# Side-chain edits to a nanobody against Enterococcus FliS

Target, the flagellar export chaperone FliS: MKMYQKKPDQYLKNQVMSASPNKLIEMLMEAGIKNIRLGVLALEMKQVVKAGEYFIKAQDIVSELRYSINSEIESEIPDQLIQLYDFMYNQLVIGNVDQDIQVLQDVQKMLTELLETWKELTEQQ

Starting nanobody (VHH): QVQLVESGGGLVQPGGSLRLSCAASGFPNGFDDATVMGWFRQAPGQGLEAVAAIDLDGGSTYYADSVKGRFTISRDNSKNTLYLQMNSLRAEDTAVYYCAATTNKYRTSLNYLDYWGQGTLVTVSS

Predicted structure:
Amino acid sequence: MKMYQKKPDQYLKNQVMSASPNKLIEMLMEAGIKNIRLGVLALEMKQVVKAGEYFIKAQDIVSELRYSINSEIESEIPDQLIQLYDFMYNQLVIGNVDQDIQVLQDVQKMLTELLETWKELTEQQ
Amino acid sequence: QVQLVESGGGLVQPGGSLRLSCAASGFPNGFDDATVMGWFRQAPGQGLEAVAAIDLDGGSTYYADSVKGRFTISRDNSKNTLYLQMNSLRAEDTAVYYCAATTNKYRTSLNYLDYWGQGTLVTVSS
Repeated sequence: MKMYQKKPDQYLKNQVMSASPNKLIEMLMEAGIKNIRLGVLALEMKQVVKAGEYFIKAQDIVSELRYSINSEIESEIPDQLIQLYDFMYNQLVIGNVDQDIQVLQDVQKMLTELLETWKELTEQQ
Repeated sequence: QVQLVESGGGLVQPGGSLRLSCAASGFPNGFDDATVMGWFRQAPGQGLEAVAAIDLDGGSTYYADSVKGRFTISRDNSKNTLYLQMNSLRAEDTAVYYCAATTNKYRTSLNYLDYWGQGTLVTVSS
């Protein structure tokens, strides 16, 4: 029994007809930003356990983004993106453990700026 | 320019209910421009306290422990109005209540909201 039950052809049809691979990456970035924002709001309302849950989701999303990068491309861009995602991941861990809102908001800003750049690049196509 | 105007305050007995409204205007795209809105209160001689907040993108809500189960934050996007339903009111809920909002998508914080209303007084007394 396979771990995945989705048909490859149906997945490709769904991407072509409903969302592109670039749109899927955009949606992941938006989800990451949302979870960081929700975690910060929860911390400010003194709901530490709820905040931790949001930050763990944000870490998982950043990890998904990091491991989605095609490092076979001959450019400095994939390596630079990997380093940026690794930095964001580490800062989310530190910010969560220390309950450091400034560190968490810095990651929110970084990921939001990356999303804006991603949209500009993919819309020019 | 963005304006937030609170209404619905007044005198009420303990155990009573009030609904506060915050009418927002001046957002070019209505509530779609805001990322977070919240209700804050300041009792006489006290600092400002965050009471409830709503993330407008996802609809998630947050409440101070002192009001959980009694207060409900909600919105009506067609009227660009934020609400605070306050039930089972207590004397310690007496305060000036403020609505506030931010359009900042880069650094979201309840401590640094860009736009504030002038406040509406809620007095809970027998």

The site is largely helical. One stretch of the target presents hydrophobic Leu38, Leu41, Ala42 and Met45, bordered by charged Lys34, Arg37, Glu44 and Lys50. A second, more polar stretch runs from Gln105 to Glu116. The binder's CDR2 lies against the first, and its CDR3 spans both. Numbering is sequential along each chain and follows no antibody scheme.

Every structure and binding outcome described here is computed rather than measured. Each trial is built on and compared with the working design, the best sequence up to that point.

## Trial 1: Y62R/N111S

With Y62R/N111S, the binder's predicted hold on the target loosens sharply. In CDR2, Tyr62 covers target Leu38, Leu41, Ala42 and Met45 and hydrogen-bonds to the Leu38 backbone, while Asn111 in CDR3 only grazes target Glu44. The variant cannot be placed reliably on the target. A charged arginine probably suits the hydrophobic patch poorly, although the two edits are not separated.

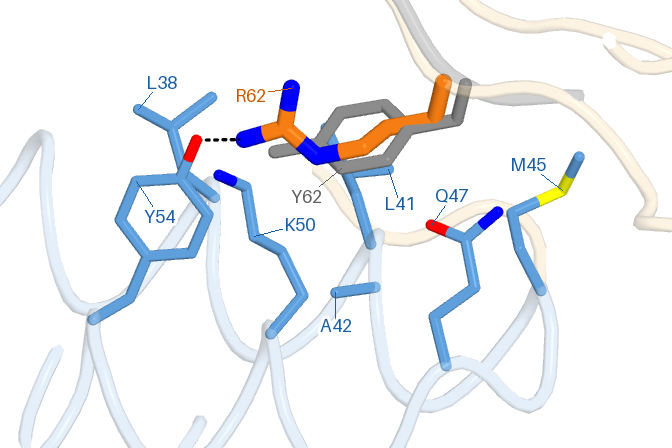
Y62R, with the old side chain in gray, the new one in orange and target residues, including Leu38, Leu41 and Met45, in blue. The close-ups each come from a single predicted structure, whose polar contacts are dashed; the text counts only contacts that most of the models share.

## Trial 2: D55T/L110A

The D55T/L110A variant's computed affinity for the target decreases greatly. Asp55 in CDR2 forms a salt bridge with target Arg37, and Leu110 in CDR3 rests on target Leu41, Glu44 and Met45. Threonine removes the charge and alanine most of the hydrophobic bulk. Either loss could explain why no dependable complex emerges.

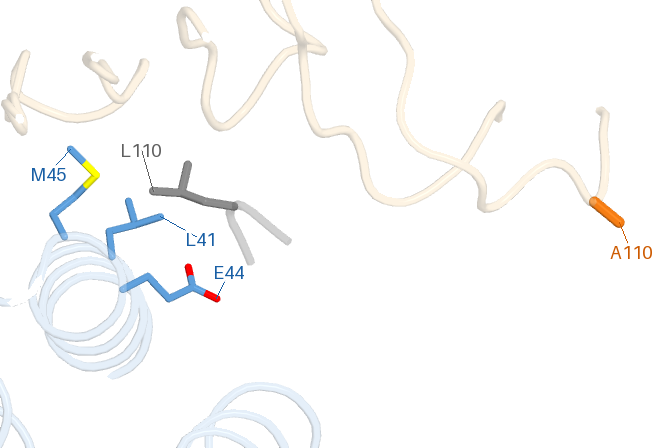
L110A near target Leu41, Glu44 and Met45, with the variant laid onto the earlier design's pose.

## Trial 3: D55E

Under D55E, interaction with the target is predicted to be favoured, and this variant becomes the working design. Binder Glu55 keeps the salt bridge to target Arg37 and the contact with Leu38, and now also packs against Arg37 and Leu41. Elsewhere, binder Arg107 gains contact with target Lys109. The extra methylene seems to add reach while preserving the charge pair.

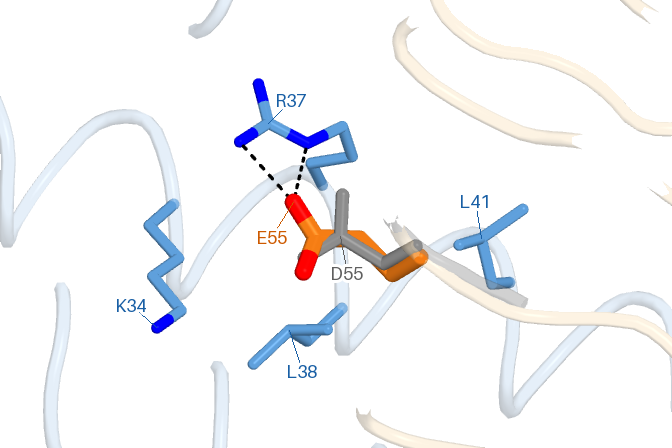
D55E beside target Lys34, Arg37, Leu38 and Leu41.

## Trial 4: D57E/R107Y

With D57E/R107Y, the modelled hold on the target loosens markedly. Asp57 in CDR2 pairs with target Arg37 and hydrogen-bonds through its backbone to target Lys34. Arg107 in CDR3 lies along target Gln105, Asp106 and Lys109, forming a salt bridge with Asp106. The variant's placement is uncertain, and the cause could be the lost positive charge, the longer acid or both.

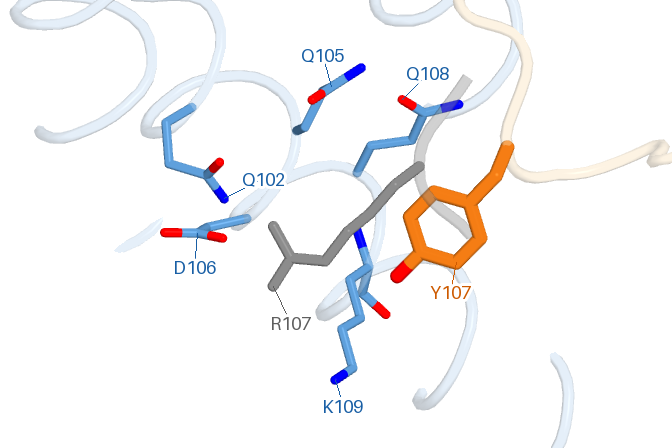
R107Y near target Gln105, Asp106 and Lys109.

## Trial 5: D57R

The D57R variant's predicted affinity falls steeply. The edit replaces an acidic partner of target Arg37 with a long, positive side chain, and no well-defined binding mode remains. Repulsion from target Arg37 and Lys34 is a likely reason, though size may also matter.

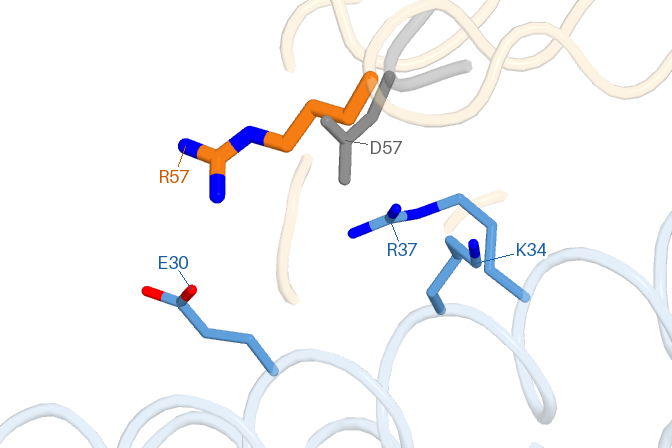
D57R with target Glu30, Lys34 and Arg37.

## Trial 6: S109G/L110Y

Under S109G/L110Y, interaction is expected to be strongly disfavoured. Both CDR3 residues hydrogen-bond to target Glu44, Ser109 through its hydroxyl and Leu110 through its backbone. Glycine removes that hydroxyl and makes the loop more flexible, while tyrosine may crowd target Leu41 and Met45. Without a trustworthy structure for the variant, both explanations remain open.

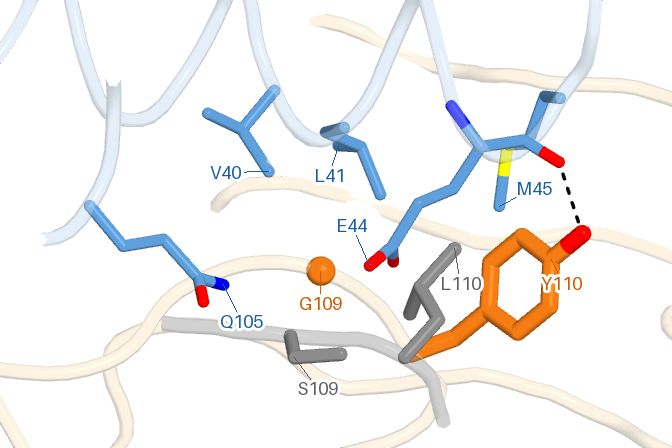
S109G/L110Y near target Leu41, Glu44 and Met45.

## Trial 7: T108S/S109Y

With T108S/S109Y, the computed hold becomes much looser. Thr108 in CDR3 touches target Arg37 and Leu41 and hydrogen-bonds to target Gln105 and Gln108, linking the two stretches of the site. Serine lacks its methyl group, and tyrosine puts a large ring where binder Ser109 meets target Glu44. Either edit might account for the absence of a convincing complex.

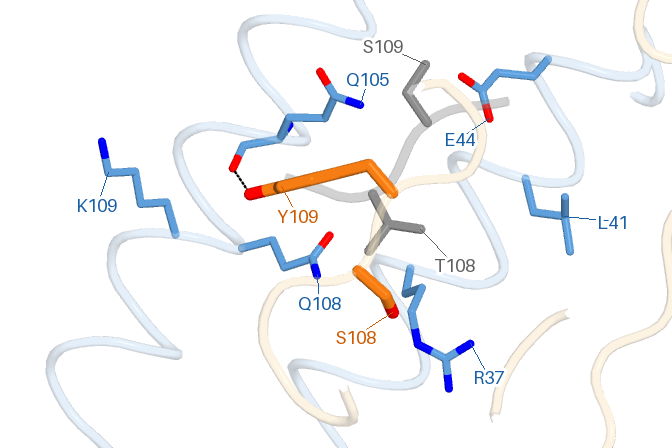
T108S/S109Y among target Arg37, Leu41, Glu44 and Gln108.

## Trial 8: R107E

The R107E variant's modelled affinity decreases sharply. Binder Arg107 pairs with target Asp106, so glutamate would set one acid against another, with less length to lie along target Gln105 and Lys109. The variant has no reliable bound position, plausibly because of this charge reversal.

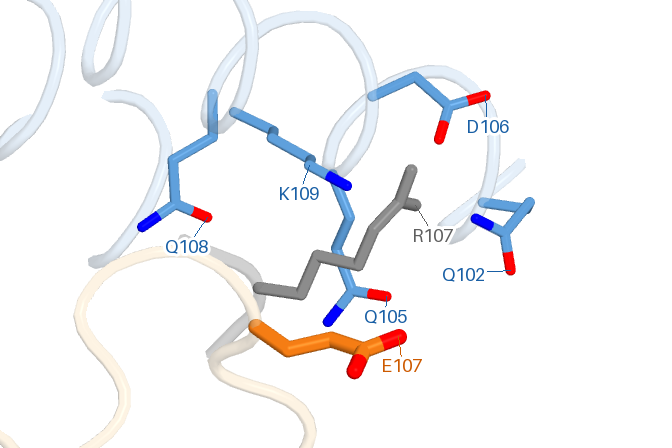
R107E beside target Gln105, Asp106 and Lys109.

## Trial 9: Y62L

Under Y62L, interaction is predicted to be strongly favoured, and the edit joins D55E in the working design. Binder Leu62 retains contact with target Leu41, Ala42 and Lys50, but gives up Met45 and the hydrogen bond to the Leu38 backbone.

Other contacts shift too. Binder Thr35 and Val36 now meet target Arg37, and binder Ser60 meets target Leu38. Binder Glu55 leaves target Leu41, and binder Asp57 loses its salt bridge to target Arg37. The smaller hydrophobic side chain may let CDR1 and CDR2 settle into a fit that outweighs these losses.

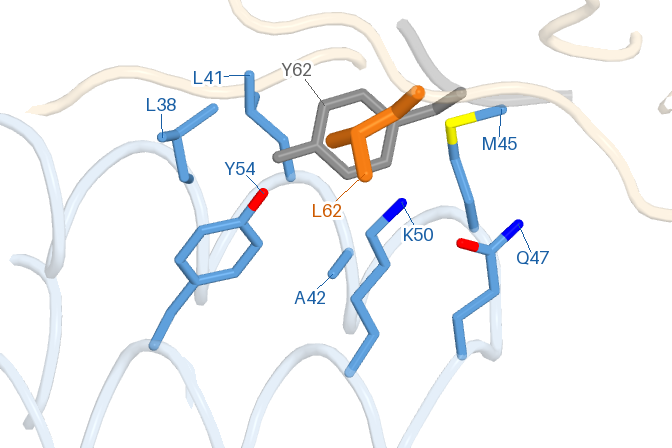
Y62L among target Leu38, Leu41, Ala42, Met45 and Lys50.

## Trial 10: D32S/T35I

With D32S/T35I, the predicted hold tightens, and both CDR1 edits are carried forward. Binder position 32 makes no consistent target contact as either residue, and Ile35 only brushes target Arg37, against which Thr35 packs. Binder Val36 and Glu55 also stop packing against that arginine, while binder Lys105 exchanges a backbone hydrogen bond to target Thr112 for packing. These contacts do not explain the gain, and neither edit can be credited alone.

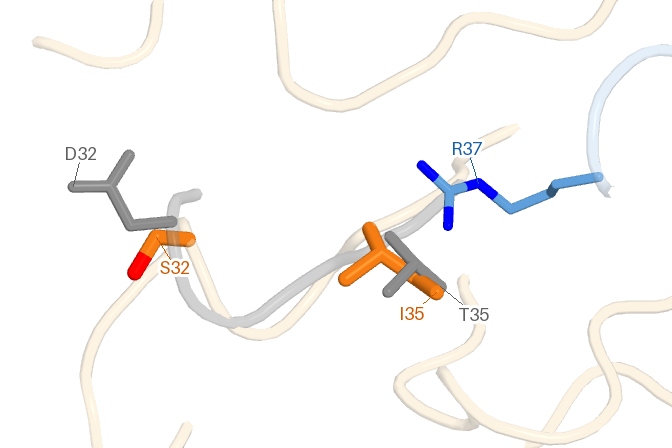
D32S/T35I with target Arg37.

## Trial 11: N111Y

The N111Y variant's computed affinity decreases. Asparagine and tyrosine at this CDR3 position both rest against target Glu44, so the contacts offer no clear reason. The ring may be awkward to accommodate, and it finds no new partner.

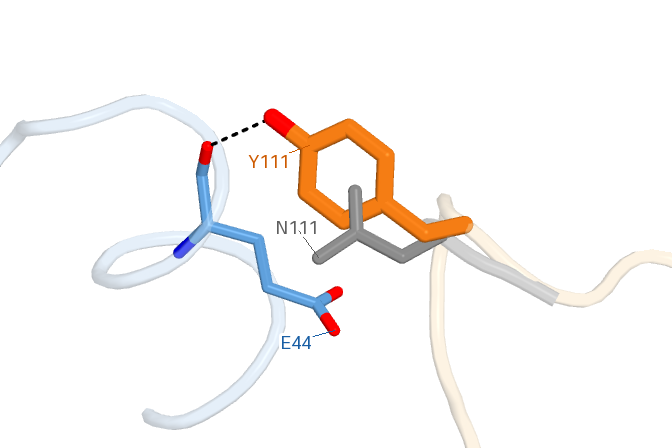
N111Y beside target Glu44.

## Trial 12: V36E/T108Y

Under V36E/T108Y, interaction is expected to be heavily disfavoured. Val36 in CDR1 sits against target Leu41, where a carboxylate would be costly to bury. Binder Thr108 touches target Arg37 and uses its hydroxyl to bond to target Gln108, a geometry that tyrosine is unlikely to reproduce. The variant yields no credible bound arrangement, and either edit could be responsible.

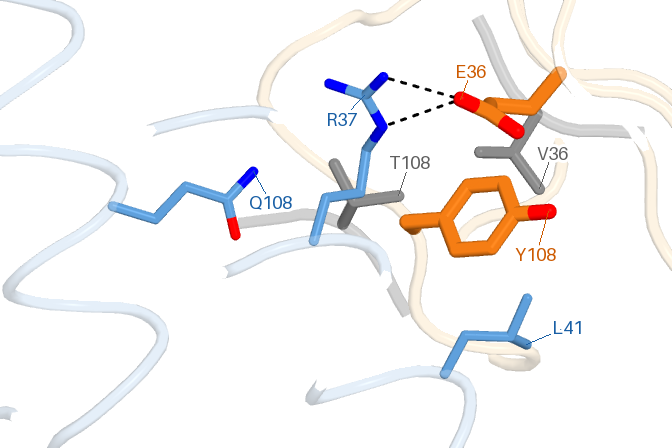
V36E/T108Y near target Arg37, Leu41 and Gln108.

## Trial 13: S109N

With S109N, the modelled hold loosens greatly. Binder Asn109 still touches target Glu44 but lacks the hydrogen bond that serine makes, and binder Glu55 loses contact with target Lys34. Asparagine can also donate hydrogen bonds, so the position appears to need serine's short reach and particular geometry. This agrees with the paired edits that place glycine or tyrosine here.

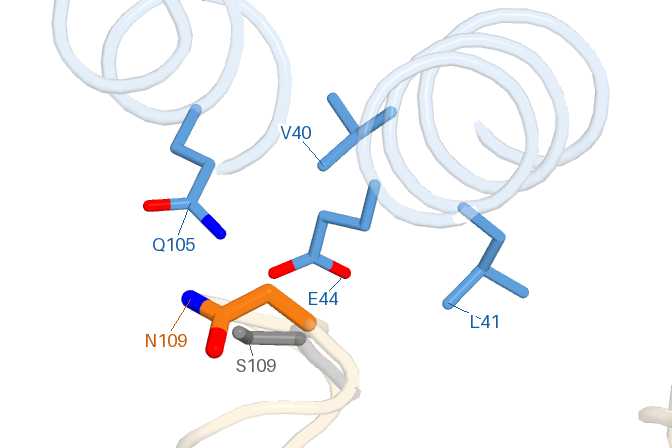
S109N with target Val40, Leu41, Glu44 and Gln105.

## Trial 14: N111D

The N111D variant's predicted affinity is roughly maintained, and the working design keeps Asn111. Aspartate preserves the contact with target Glu44 despite bringing a like charge close to it. Taken with N111Y, this suggests that size matters more than charge at this position.

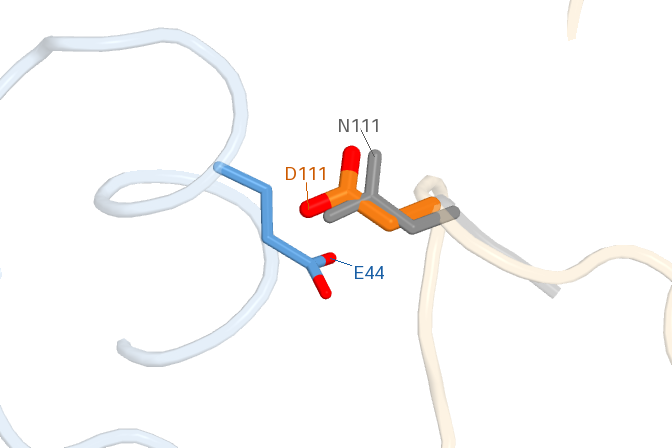
N111D beside target Glu44.

## Trial 15: L62Y

Under L62Y, interaction is computed to be disfavoured, so Leu62 stays. The restored tyrosine regains its hydrogen bond to the backbone of target Leu38 and adds packing against Leu38 and Met45, yet these extra contacts bring no net benefit. As in trial 9, the compact leucine seems to fit the patch better.

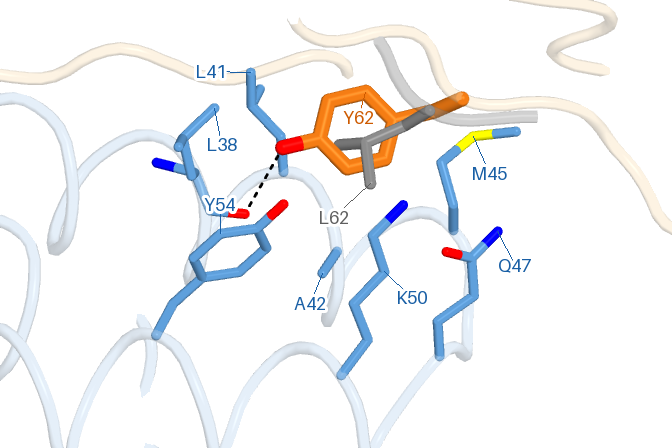
L62Y among target Leu38, Leu41, Ala42, Met45 and Lys50.

## Trial 16: S60V/R107Y

With S60V/R107Y, the predicted hold loosens. Val60 in CDR2 stays against target Leu38 but loses serine's hydrogen bond to target Lys34. Binder Tyr107 lies on target Gln105 and Lys109, and replaces the salt bridge to Asp106 with a hydrogen bond. Binder Asn111 gains a hydrogen bond to target Glu44, while binder Thr108 loses its backbone bond to target Gln108.

Weaker polar pairing may underlie the decline, though it cannot be assigned to one edit. The larger loss in trial 4 hints that D57E contributes there, but the two backgrounds differ.

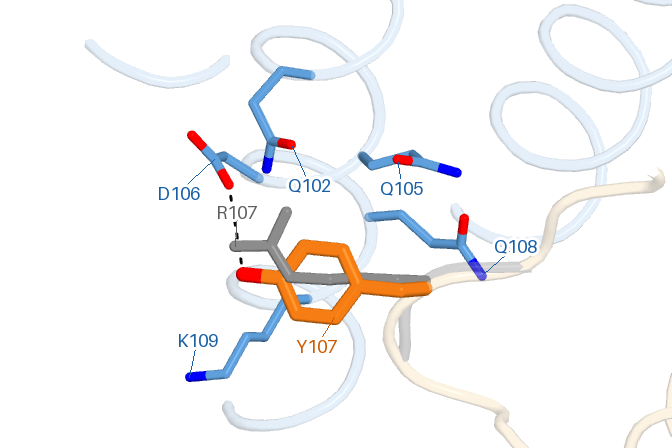
R107Y near target Gln105, Asp106, Gln108 and Lys109.

## The final design: D32S/T35I/D55E/Y62L

The best design overall carries these four edits. Its interface is modelled with confidence, and it is predicted to bind far better than the starting nanobody.

Final sequence: QVQLVESGGGLVQPGGSLRLSCAASGFPNGFSDAIVMGWFRQAPGQGLEAVAAIELDGGSTLYADSVKGRFTISRDNSKNTLYLQMNSLRAEDTAVYYCAATTNKYRTSLNYLDYWGQGTLVTVSS

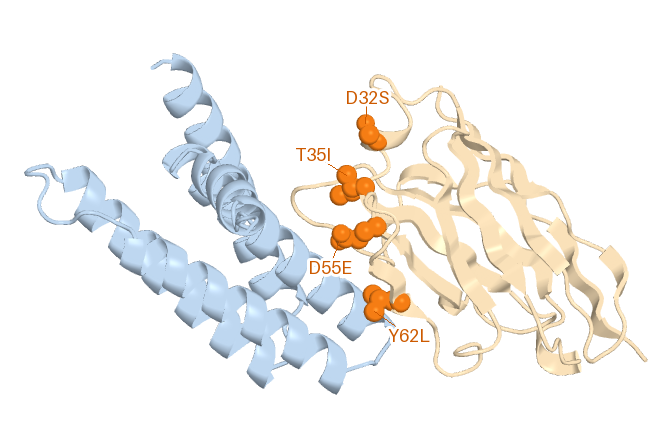
The whole final complex, with the target in pale blue, the binder in pale orange and the side chains that differ from the start as orange spheres.

## What this target wants from a binder

Over the target's hydrophobic patch, from Leu38 to Met45, the predictions favour moderately sized aliphatic side chains: binder Leu62, Leu110 and Val36. The evidence is clearest at position 62, where leucine outperforms tyrosine in both directions of the swap. The other two positions are changed only in paired edits.

Around the patch, they favour complementary charges. Binder Glu55 pairs with target Arg37, binder Asp57 with target Lys34, and binder Arg107 with target Asp106. Small hydroxyl side chains supply hydrogen bonds, above all binder Ser109 to target Glu44 and, on less direct evidence, binder Thr108 to target Gln108 and binder Ser60 to target Lys34. Binder Lys105 and Tyr106 engage the target from Gln108 to Glu116, but neither is varied.

The predictions argue against reversing the charge at binder position 57 or 107, enlarging Ser109, or placing tyrosine at 62 or 111. Charged side chains facing the hydrophobic patch are probably best avoided as well.